# Tuning a minibinder against a ribonuclease P protein

The target is the protein component of ribonuclease P from Nitrosomonadales, part of the enzyme that trims the 5′ leader from precursor tRNA. The binding site combines helices, strands and loops, with aromatic and aliphatic side chains flanked by lysines and arginines.

Target sequence: MQTLVMLKKTDEFSSVFSFRKRISSHFFVVHYRPSLSPSMRVGFVVAKKVAKHAVERNYMRRVLREVCRHGLTVSLTADVVIQVQKKFIKQDFSQVNQELNVILNKIQKKLNGE

Starting minibinder, 69 residues: DEDEMTEEQQDAFFRGMAEVFAEPPPTRREARAAFERLAENSPPELRPLYKRAAEEVKELLFPGQSDNQ

Structure prediction before any mutation:
Amino acid sequence: MQTLVMLKKTDEFSSVFSFRKRISSHFFVVHYRPSLSPSMRVGFVVAKKVAKHAVERNYMRRVLREVCRHGLTVSLTADVVIQVQKKFIKQDFSQVNQELNVILNKIQKKLNGE
Amino acid sequence: DEDEMTEEQQDAFFRGMAEVFAEPPPTRREARAAFERLAENSPPELRPLYKRAAEEVKELLFPGQSDNQ
Repeated sequence: MQTLVMLKKTDEFSSVFSFRKRISSHFFVVHYRPSLSPSMRVGFVVAKKVAKHAVERNYMRRVLREVCRHGLTVSLTADVVIQVQKKFIKQDFSQVNQELNVILNKIQKKLNGE
Repeated sequence: DEDEMTEEQQDAFFRGMAEVFAEPPPTRREARAAFERLAENSPPELRPLYKRAAEEVKELLFPGQSDNQ
């Protein structure tokens, strides 16, 4: 069971952004940095430009929470901001899950120095 | 908890950071000035976010940078 900690404050988001590391995929730009915590801390950014209706944005945030809590194959000690760059829907779930796992695995390798 | 950003504030804050750090990347002085302008030009509910960002420019947003000119 993995506890998911959310980034919520300006200094937390600024800290991730200032590290200047990111990896992109079809649906996401994922910004990251090493964490001082033994667990992953995660923030989601779903701008109105991506989806104009709040119900759509809330759906995507719920999917991201589900993937980060239950769908990941890797344990990661990083602060991560997941920025959605293209709207996804229920039919996209397999690809969303795959993209995030690929990205987070790459981040783990980079932070472990291998 | 009590000082947490709403999701709308998180989106707006990140957009402001993306605007300030667009290519070519700014110097520390330019970034601080840009956040101060964003604060002045923003609705009251967003001003504290950008003022905090301007303060963080000194050490947090430019880690490892030299002050060489």

The binder's helix 1 lies against target F13, F17 and V45 and forms salt bridges with target R57 and R61. Its helix 3 meets the target between T10 and S18.

All structures and effects on binding described here come from computation, not experiment. Each candidate is made from the best design so far, called the template, and compared with it. Mutations always refer to the binder.

## 1. E2→D

With E2→D in place, the binder is predicted to match the template. Neither acidic side chain makes a lasting target contact from this N-terminal loop, which probably explains why length matters little. The starting design remains the template.

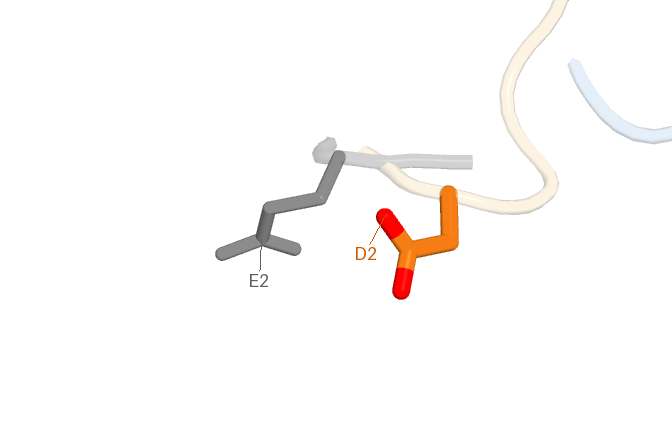
E2→D, with the old side chain gray and the new one orange; target residues, blue in close-ups, are too distant to appear. The close-ups each come from a single predicted structure, whose polar contacts are dashed; the text goes by what most predictions agree on, which may be fewer bonds.

## 2. F21→M/L61→A

Per the model, binding after F21→M/L61→A moves upward relative to the template. In helix 1, F21 rests against target F17 and R20. The more flexible methionine keeps target F17, adds S18 and makes a backbone hydrogen bond with R20. In helix 3, alanine trades leucine's packing against target S14 and S18 for a backbone hydrogen bond with S18.

Elsewhere, binder E23 gains a salt bridge with target R20, and binder E56 gains hydrogen bonds to target T10 and the D11 backbone. Neither mutation can be credited alone, and both enter the new template.

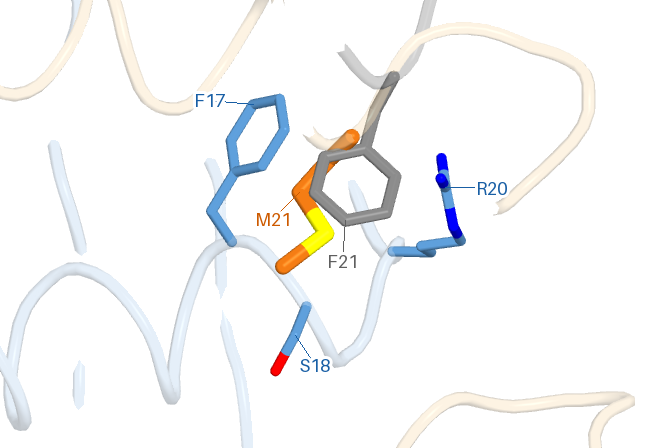
F21→M beside target F17, S18 and R20.

## 3. D11→E/F13→L

The D11→E/F13→L mutant is expected to bind about as well as the template. In helix 1, binder D11 bonds to the backbone of target V46 and pairs with R61, whereas the longer glutamate lies against target V45 and A47. Leucine at position 13 keeps target T10 but loses target F13. New contacts, including binder F14 with target F13, may offset the losses. Neither mutation is kept.

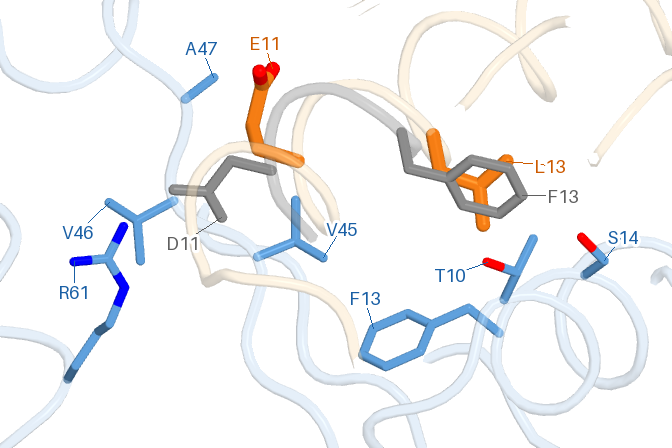
D11→E/F13→L with target T10, F13, V45, V46, A47 and R61.

## 4. Q10→V/P63→Q

After Q10→V/P63→Q, the binder is predicted to hold the target far more loosely than the template does. Q10 in helix 1 normally touches target F13, and loop residue P63 touches target F19. The candidate cannot be placed reliably, so its contacts are unknown. Valine's poor fit to helices or the loss of proline's rigidity could contribute.

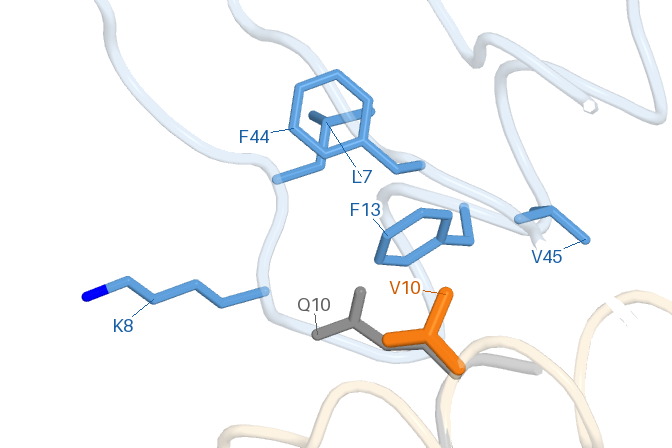
Q10→V among target L7, K8, F13, F44 and V45.

## 5. A18→Q

With A18→Q in place, the binder roughly equals the template in modelled binding. Alanine in helix 1 only grazes target F17, while glutamine packs against that ring and hydrogen-bonds to target Q83. Binder P25, however, loses contact with target R20, which may cancel the benefit. The template is unchanged.

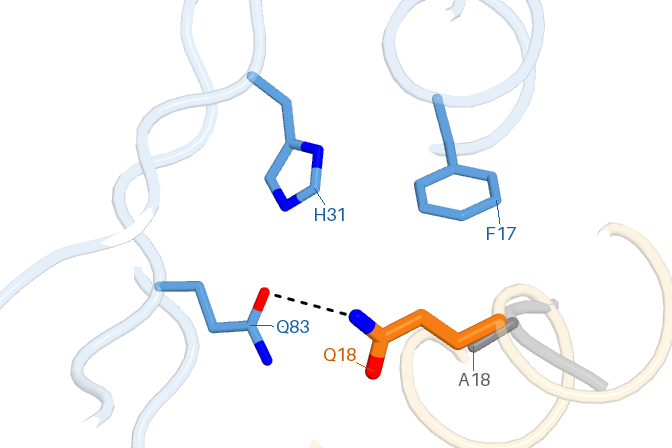
A18→Q near target F17, H31 and Q83.

## 6. P25→Q

Computed binding after P25→Q falls below that of the template. The loop proline leans on target R20, which glutamine scarcely reaches, and the salt bridge from binder E23 to that arginine disappears. Proline may hold the loop in a shape that serves both contacts, and it stays.

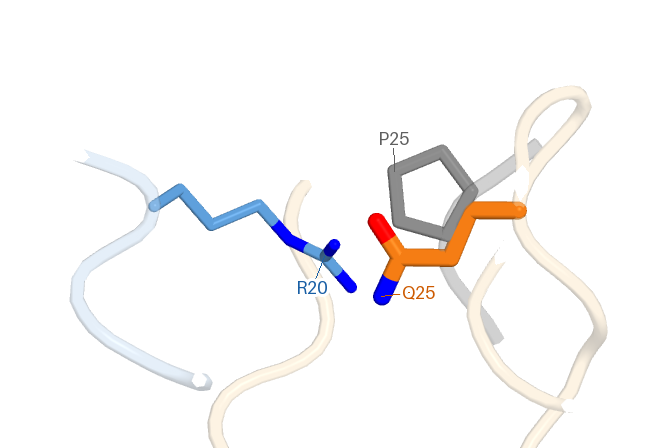
P25→Q next to target R20.

## 7. M5→F/F14→I

The M5→F/F14→I mutant is expected to bind far less avidly than the template. Loop residue M5 shares a backbone hydrogen bond with target K8 and lies along K8, K9, T10 and F13. Binder F14, in helix 1, sits among target F17, H31, V45 and Q83. No dependable complex emerges. A rigid ring may fit poorly at position 5, or isoleucine may underfill the space at 14.

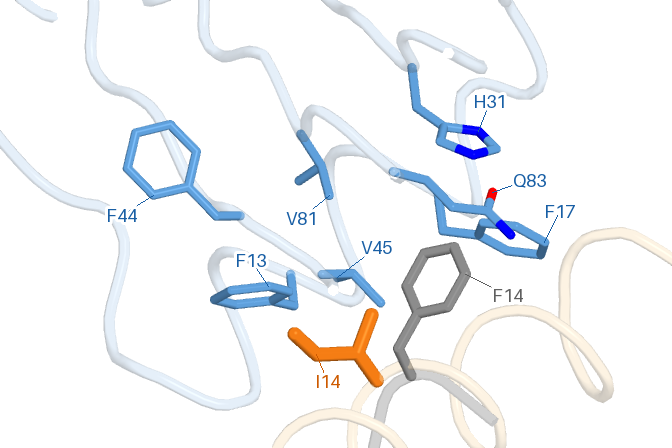
F14→I, overlaid on the template's pose, amid target F13, F17, H31, V45 and Q83.

## 8. P63→V

After P63→V, the binder's predicted grip is far looser than the template's. Proline contacts target F19 from the loop after helix 3, but the valine variant's placement is uncertain. Because valine is also nonpolar, the loss suggests a need for proline's ring and constrained backbone. That would fit candidate 4 as well.

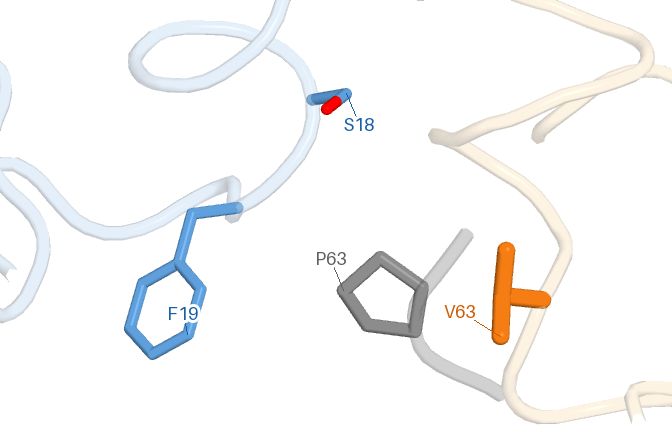
P63→V, overlaid on the template's pose, by target S18 and F19.

## 9. E56→I/A61→K

With E56→I/A61→K in place, the binder is predicted to underperform the template. In helix 3, E56 hydrogen-bonds to target T10 and the D11 backbone despite sitting near that aspartate's negative charge. Binder A61 has a backbone bond with target S18. Isoleucine cannot make side-chain hydrogen bonds, and lysine adds bulk and charge, but without a trustworthy structure the cause stays open.

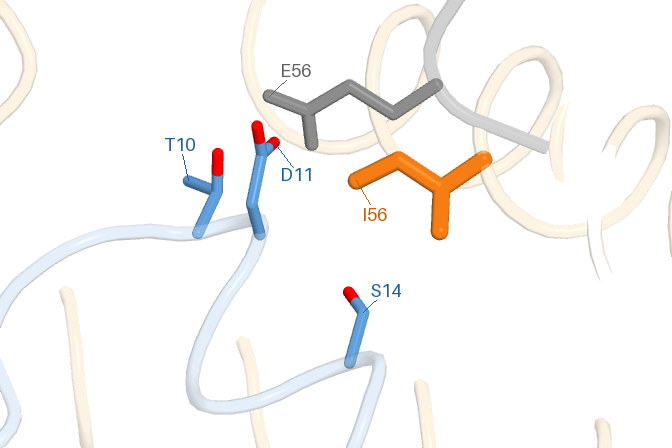
E56→I facing target T10, D11 and S14.

## 10. F13→L/L49→Y

Per the model, binding after F13→L/L49→Y drops far below the template's. Binder F13 in helix 1 and L49 in helix 3 both touch target T10, and the former also meets target F13. The new contacts cannot be assigned. F13→L is tolerated in candidate 3, so suspicion falls on the bulky tyrosine, although it is not tested alone.

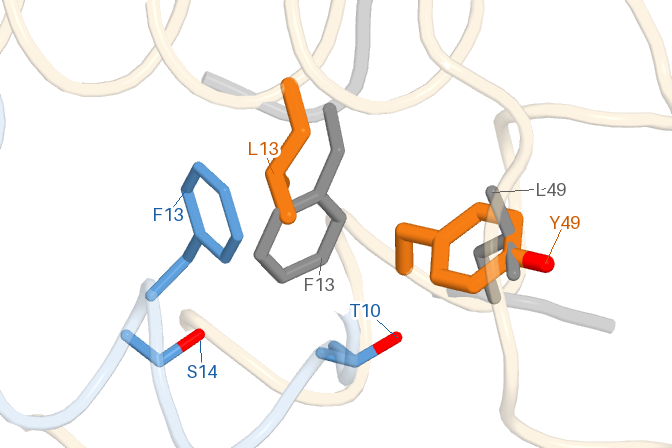
F13→L/L49→Y around target T10, F13 and S14.

## 11. L60→D

The L60→D mutant is predicted to bind much less avidly than the template. This helix 3 leucine covers target S14 and S15, and the model finds no convincing arrangement without it. Aspartate is shorter, costly to strip of water and less suited to a helix, any of which could explain the loss.

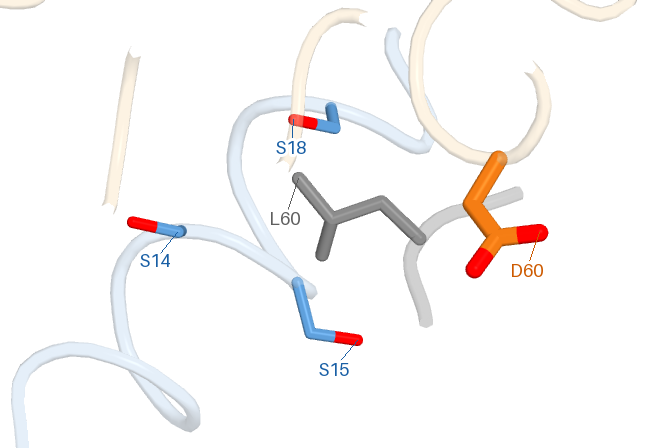
L60→D alongside target S14, S15 and S18.

## 12. F14→I/M21→I

After F14→I/M21→I, the binder is expected to hold on far more loosely than the template does. Both original residues contact target F17 from helix 1, with F14 also reaching the target's strands. How the candidate would sit is unclear. Two β-branched side chains may weaken the helix or fit the surface poorly.

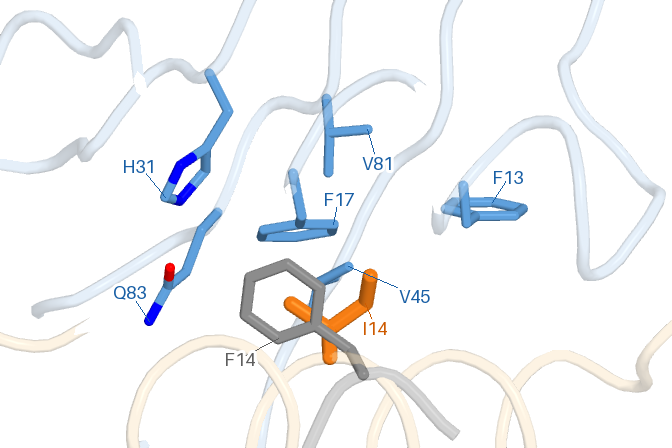
F14→I with target F13, F17, H31, V45, V81 and Q83.

## 13. D11→E/P25→D

With D11→E/P25→D in place, the binder falls short of the template in computed binding. At stake are binder D11's bonds to target V46 and R61, and binder P25's contact with target R20. No reliable geometry shows what replaces them. Candidates 3 and 6 make losing proline the likelier cause, without proving it.

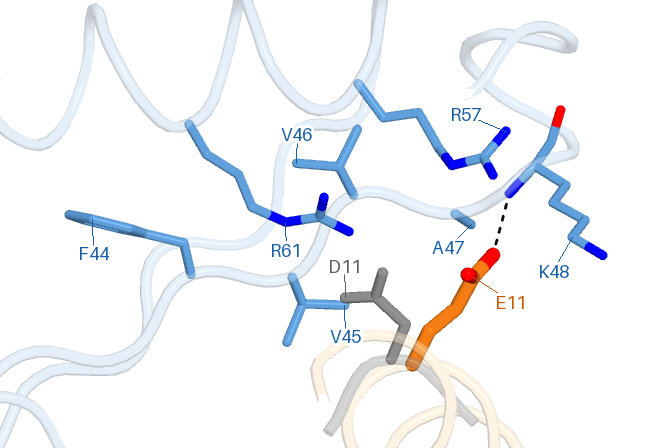
D11→E near target V45, V46, A47, R57 and R61.

## 14. F62→Q

Modelled binding after F62→Q moves sharply downward from the template's. F62, in the loop just past helix 3, rests on target S18, and the glutamine variant has no well-defined placement. That modest contact hardly explains so large an effect, so the ring may also support the binder's own structure. Candidate 2 remains the template.

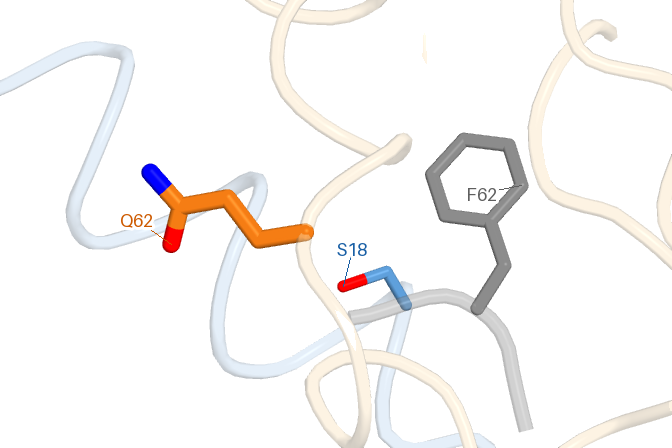
F62→Q, overlaid on the template's pose, beside target S18.

## 15. A18→Q/E56→R

The A18→Q/E56→R mutant is expected to bind more avidly than the template. Q18 again packs against target F17 and hydrogen-bonds to Q83. In helix 3, arginine gives up glutamate's hydrogen bonds but turns a like-charge encounter with target D11 into a salt bridge. Binder F14 also gains target F13, although binder E59 now sits near the charge of target D11.

Since A18→Q alone changes little, the charge reversal probably drives the gain, possibly with glutamine's help. Both mutations enter the template.

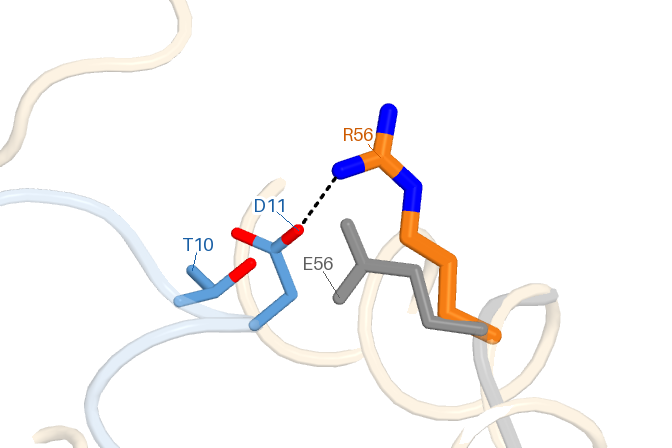
E56→R opposite target T10 and D11.

## 16. A61→L

After A61→L, the binder is predicted to hold the target far more tightly than the template does. Alanine only brushes target S18, while the restored leucine reaches from helix 3 to target F17, plausibly extending the nonpolar cluster around that ring. Binder R56 gains a hydrogen bond to target T10, while some packing against target K9 and Q83 is lost.

This candidate becomes the template. It also hints that candidate 2 owes its gain to methionine, though the surrounding sequence differs.

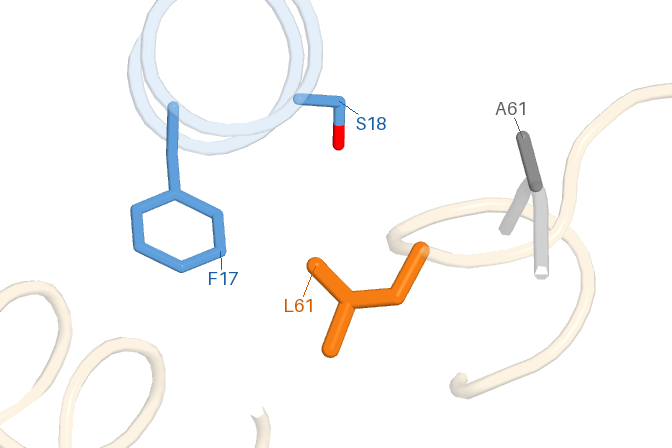
A61→L with target F17 and S18, the previous binder overlaid on the new pose.

## 17. D11→M/Q18→S

With D11→M/Q18→S in place, the binder is predicted to trail the template. Methionine lies along target V46, A47 and K48 but lacks aspartate's bond to the V46 backbone and its salt bridge with R61. Serine hardly reaches target F17 and loses the bond to Q83. Either helix 1 change could be responsible, and neither is kept.

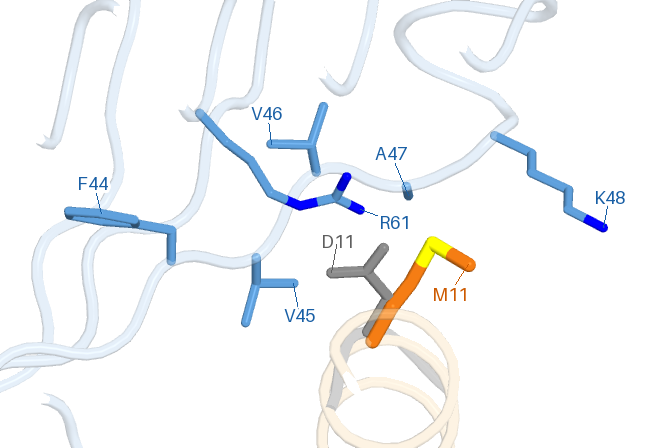
D11→M beside target V46, A47, K48 and R61.

## 18. F14→I/M21→F

Per the model, binding after F14→I/M21→F sinks far below the template's. Isoleucine keeps target F17 and V45 and adds Q83, but loses F13, H31 and V81. Phenylalanine at 21 broadens its contacts from target F17 to S14, S18 and R20. Every candidate carrying F14→I fares much worse, which implicates that mutation, although it always has a partner. The template stands.

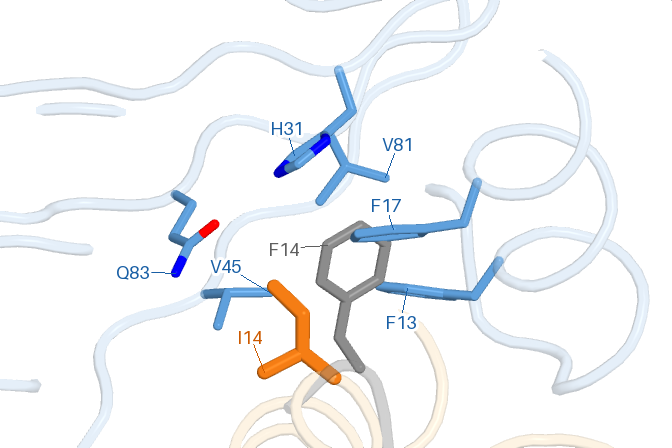
F14→I surrounded by target F13, F17, H31, V45, V81 and Q83.

## 19. F13→Y/M17→V

The F13→Y/M17→V mutant is expected to bind far less avidly than the template. In helix 1, tyrosine keeps target T10 and F13 and hydrogen-bonds to S14. Methionine spans target F13, S14 and F17, whereas the shorter valine reaches only F17. Binder R56 and L60 also lose their hydrogen bonds to the target. The new bond apparently cannot repay these losses, and neither mutation is kept.

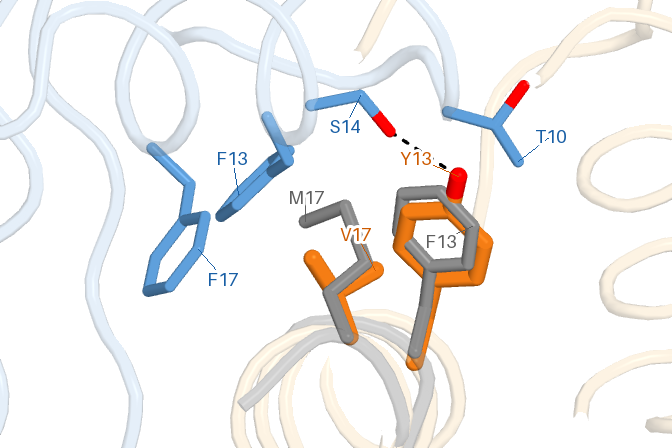
F13→Y/M17→V against target T10, F13, S14 and F17.

## The resulting design

Candidate 16 is the best overall, with a confidently modelled interface and far better predicted binding than the start. Its net mutations are A18→Q/F21→M/E56→R, since position 61 returns to leucine.

Final sequence: DEDEMTEEQQDAFFRGMQEVMAEPPPTRREARAAFERLAENSPPELRPLYKRAAERVKELLFPGQSDNQ

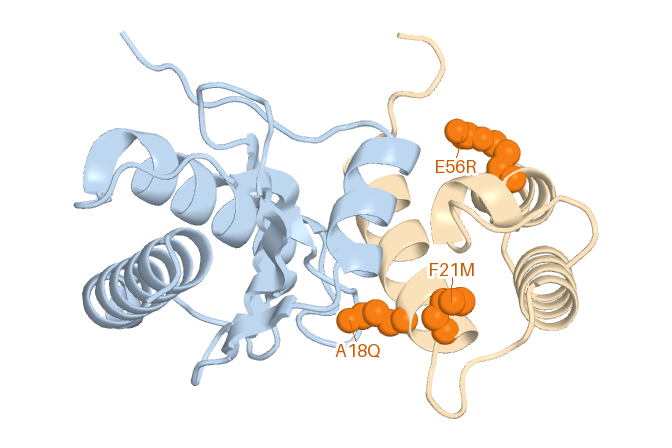
The final complex, with the target pale blue, the binder pale orange and the side chains that differ from the start as orange spheres.

## What this target wants

The predictions favor broad nonpolar coverage of target F13 and F17. In the binder, that means aromatic rings at 13 and 14, long flexible methionines at 17 and 21, and leucine at 61. Single mutations give the clearest support to binder L60, L61 and F62 and to the loop prolines P25 and P63.

Around this core, the models favor complementary polar groups. Binder E7, E8 and D11 face the target's arginine patch of R57, R61 and R65, while binder R56 suits the neighborhood of target T10 and D11. Binder M5 pairs its backbone with target K8, and binder Q18 reaches target Q83, though with no clear benefit alone.

The predictions argue against replacing those prolines or putting aspartate at 60 or glutamine at 62. With less certainty, because the evidence comes from paired mutations, they also disfavor smaller β-branched side chains at 14 and 17.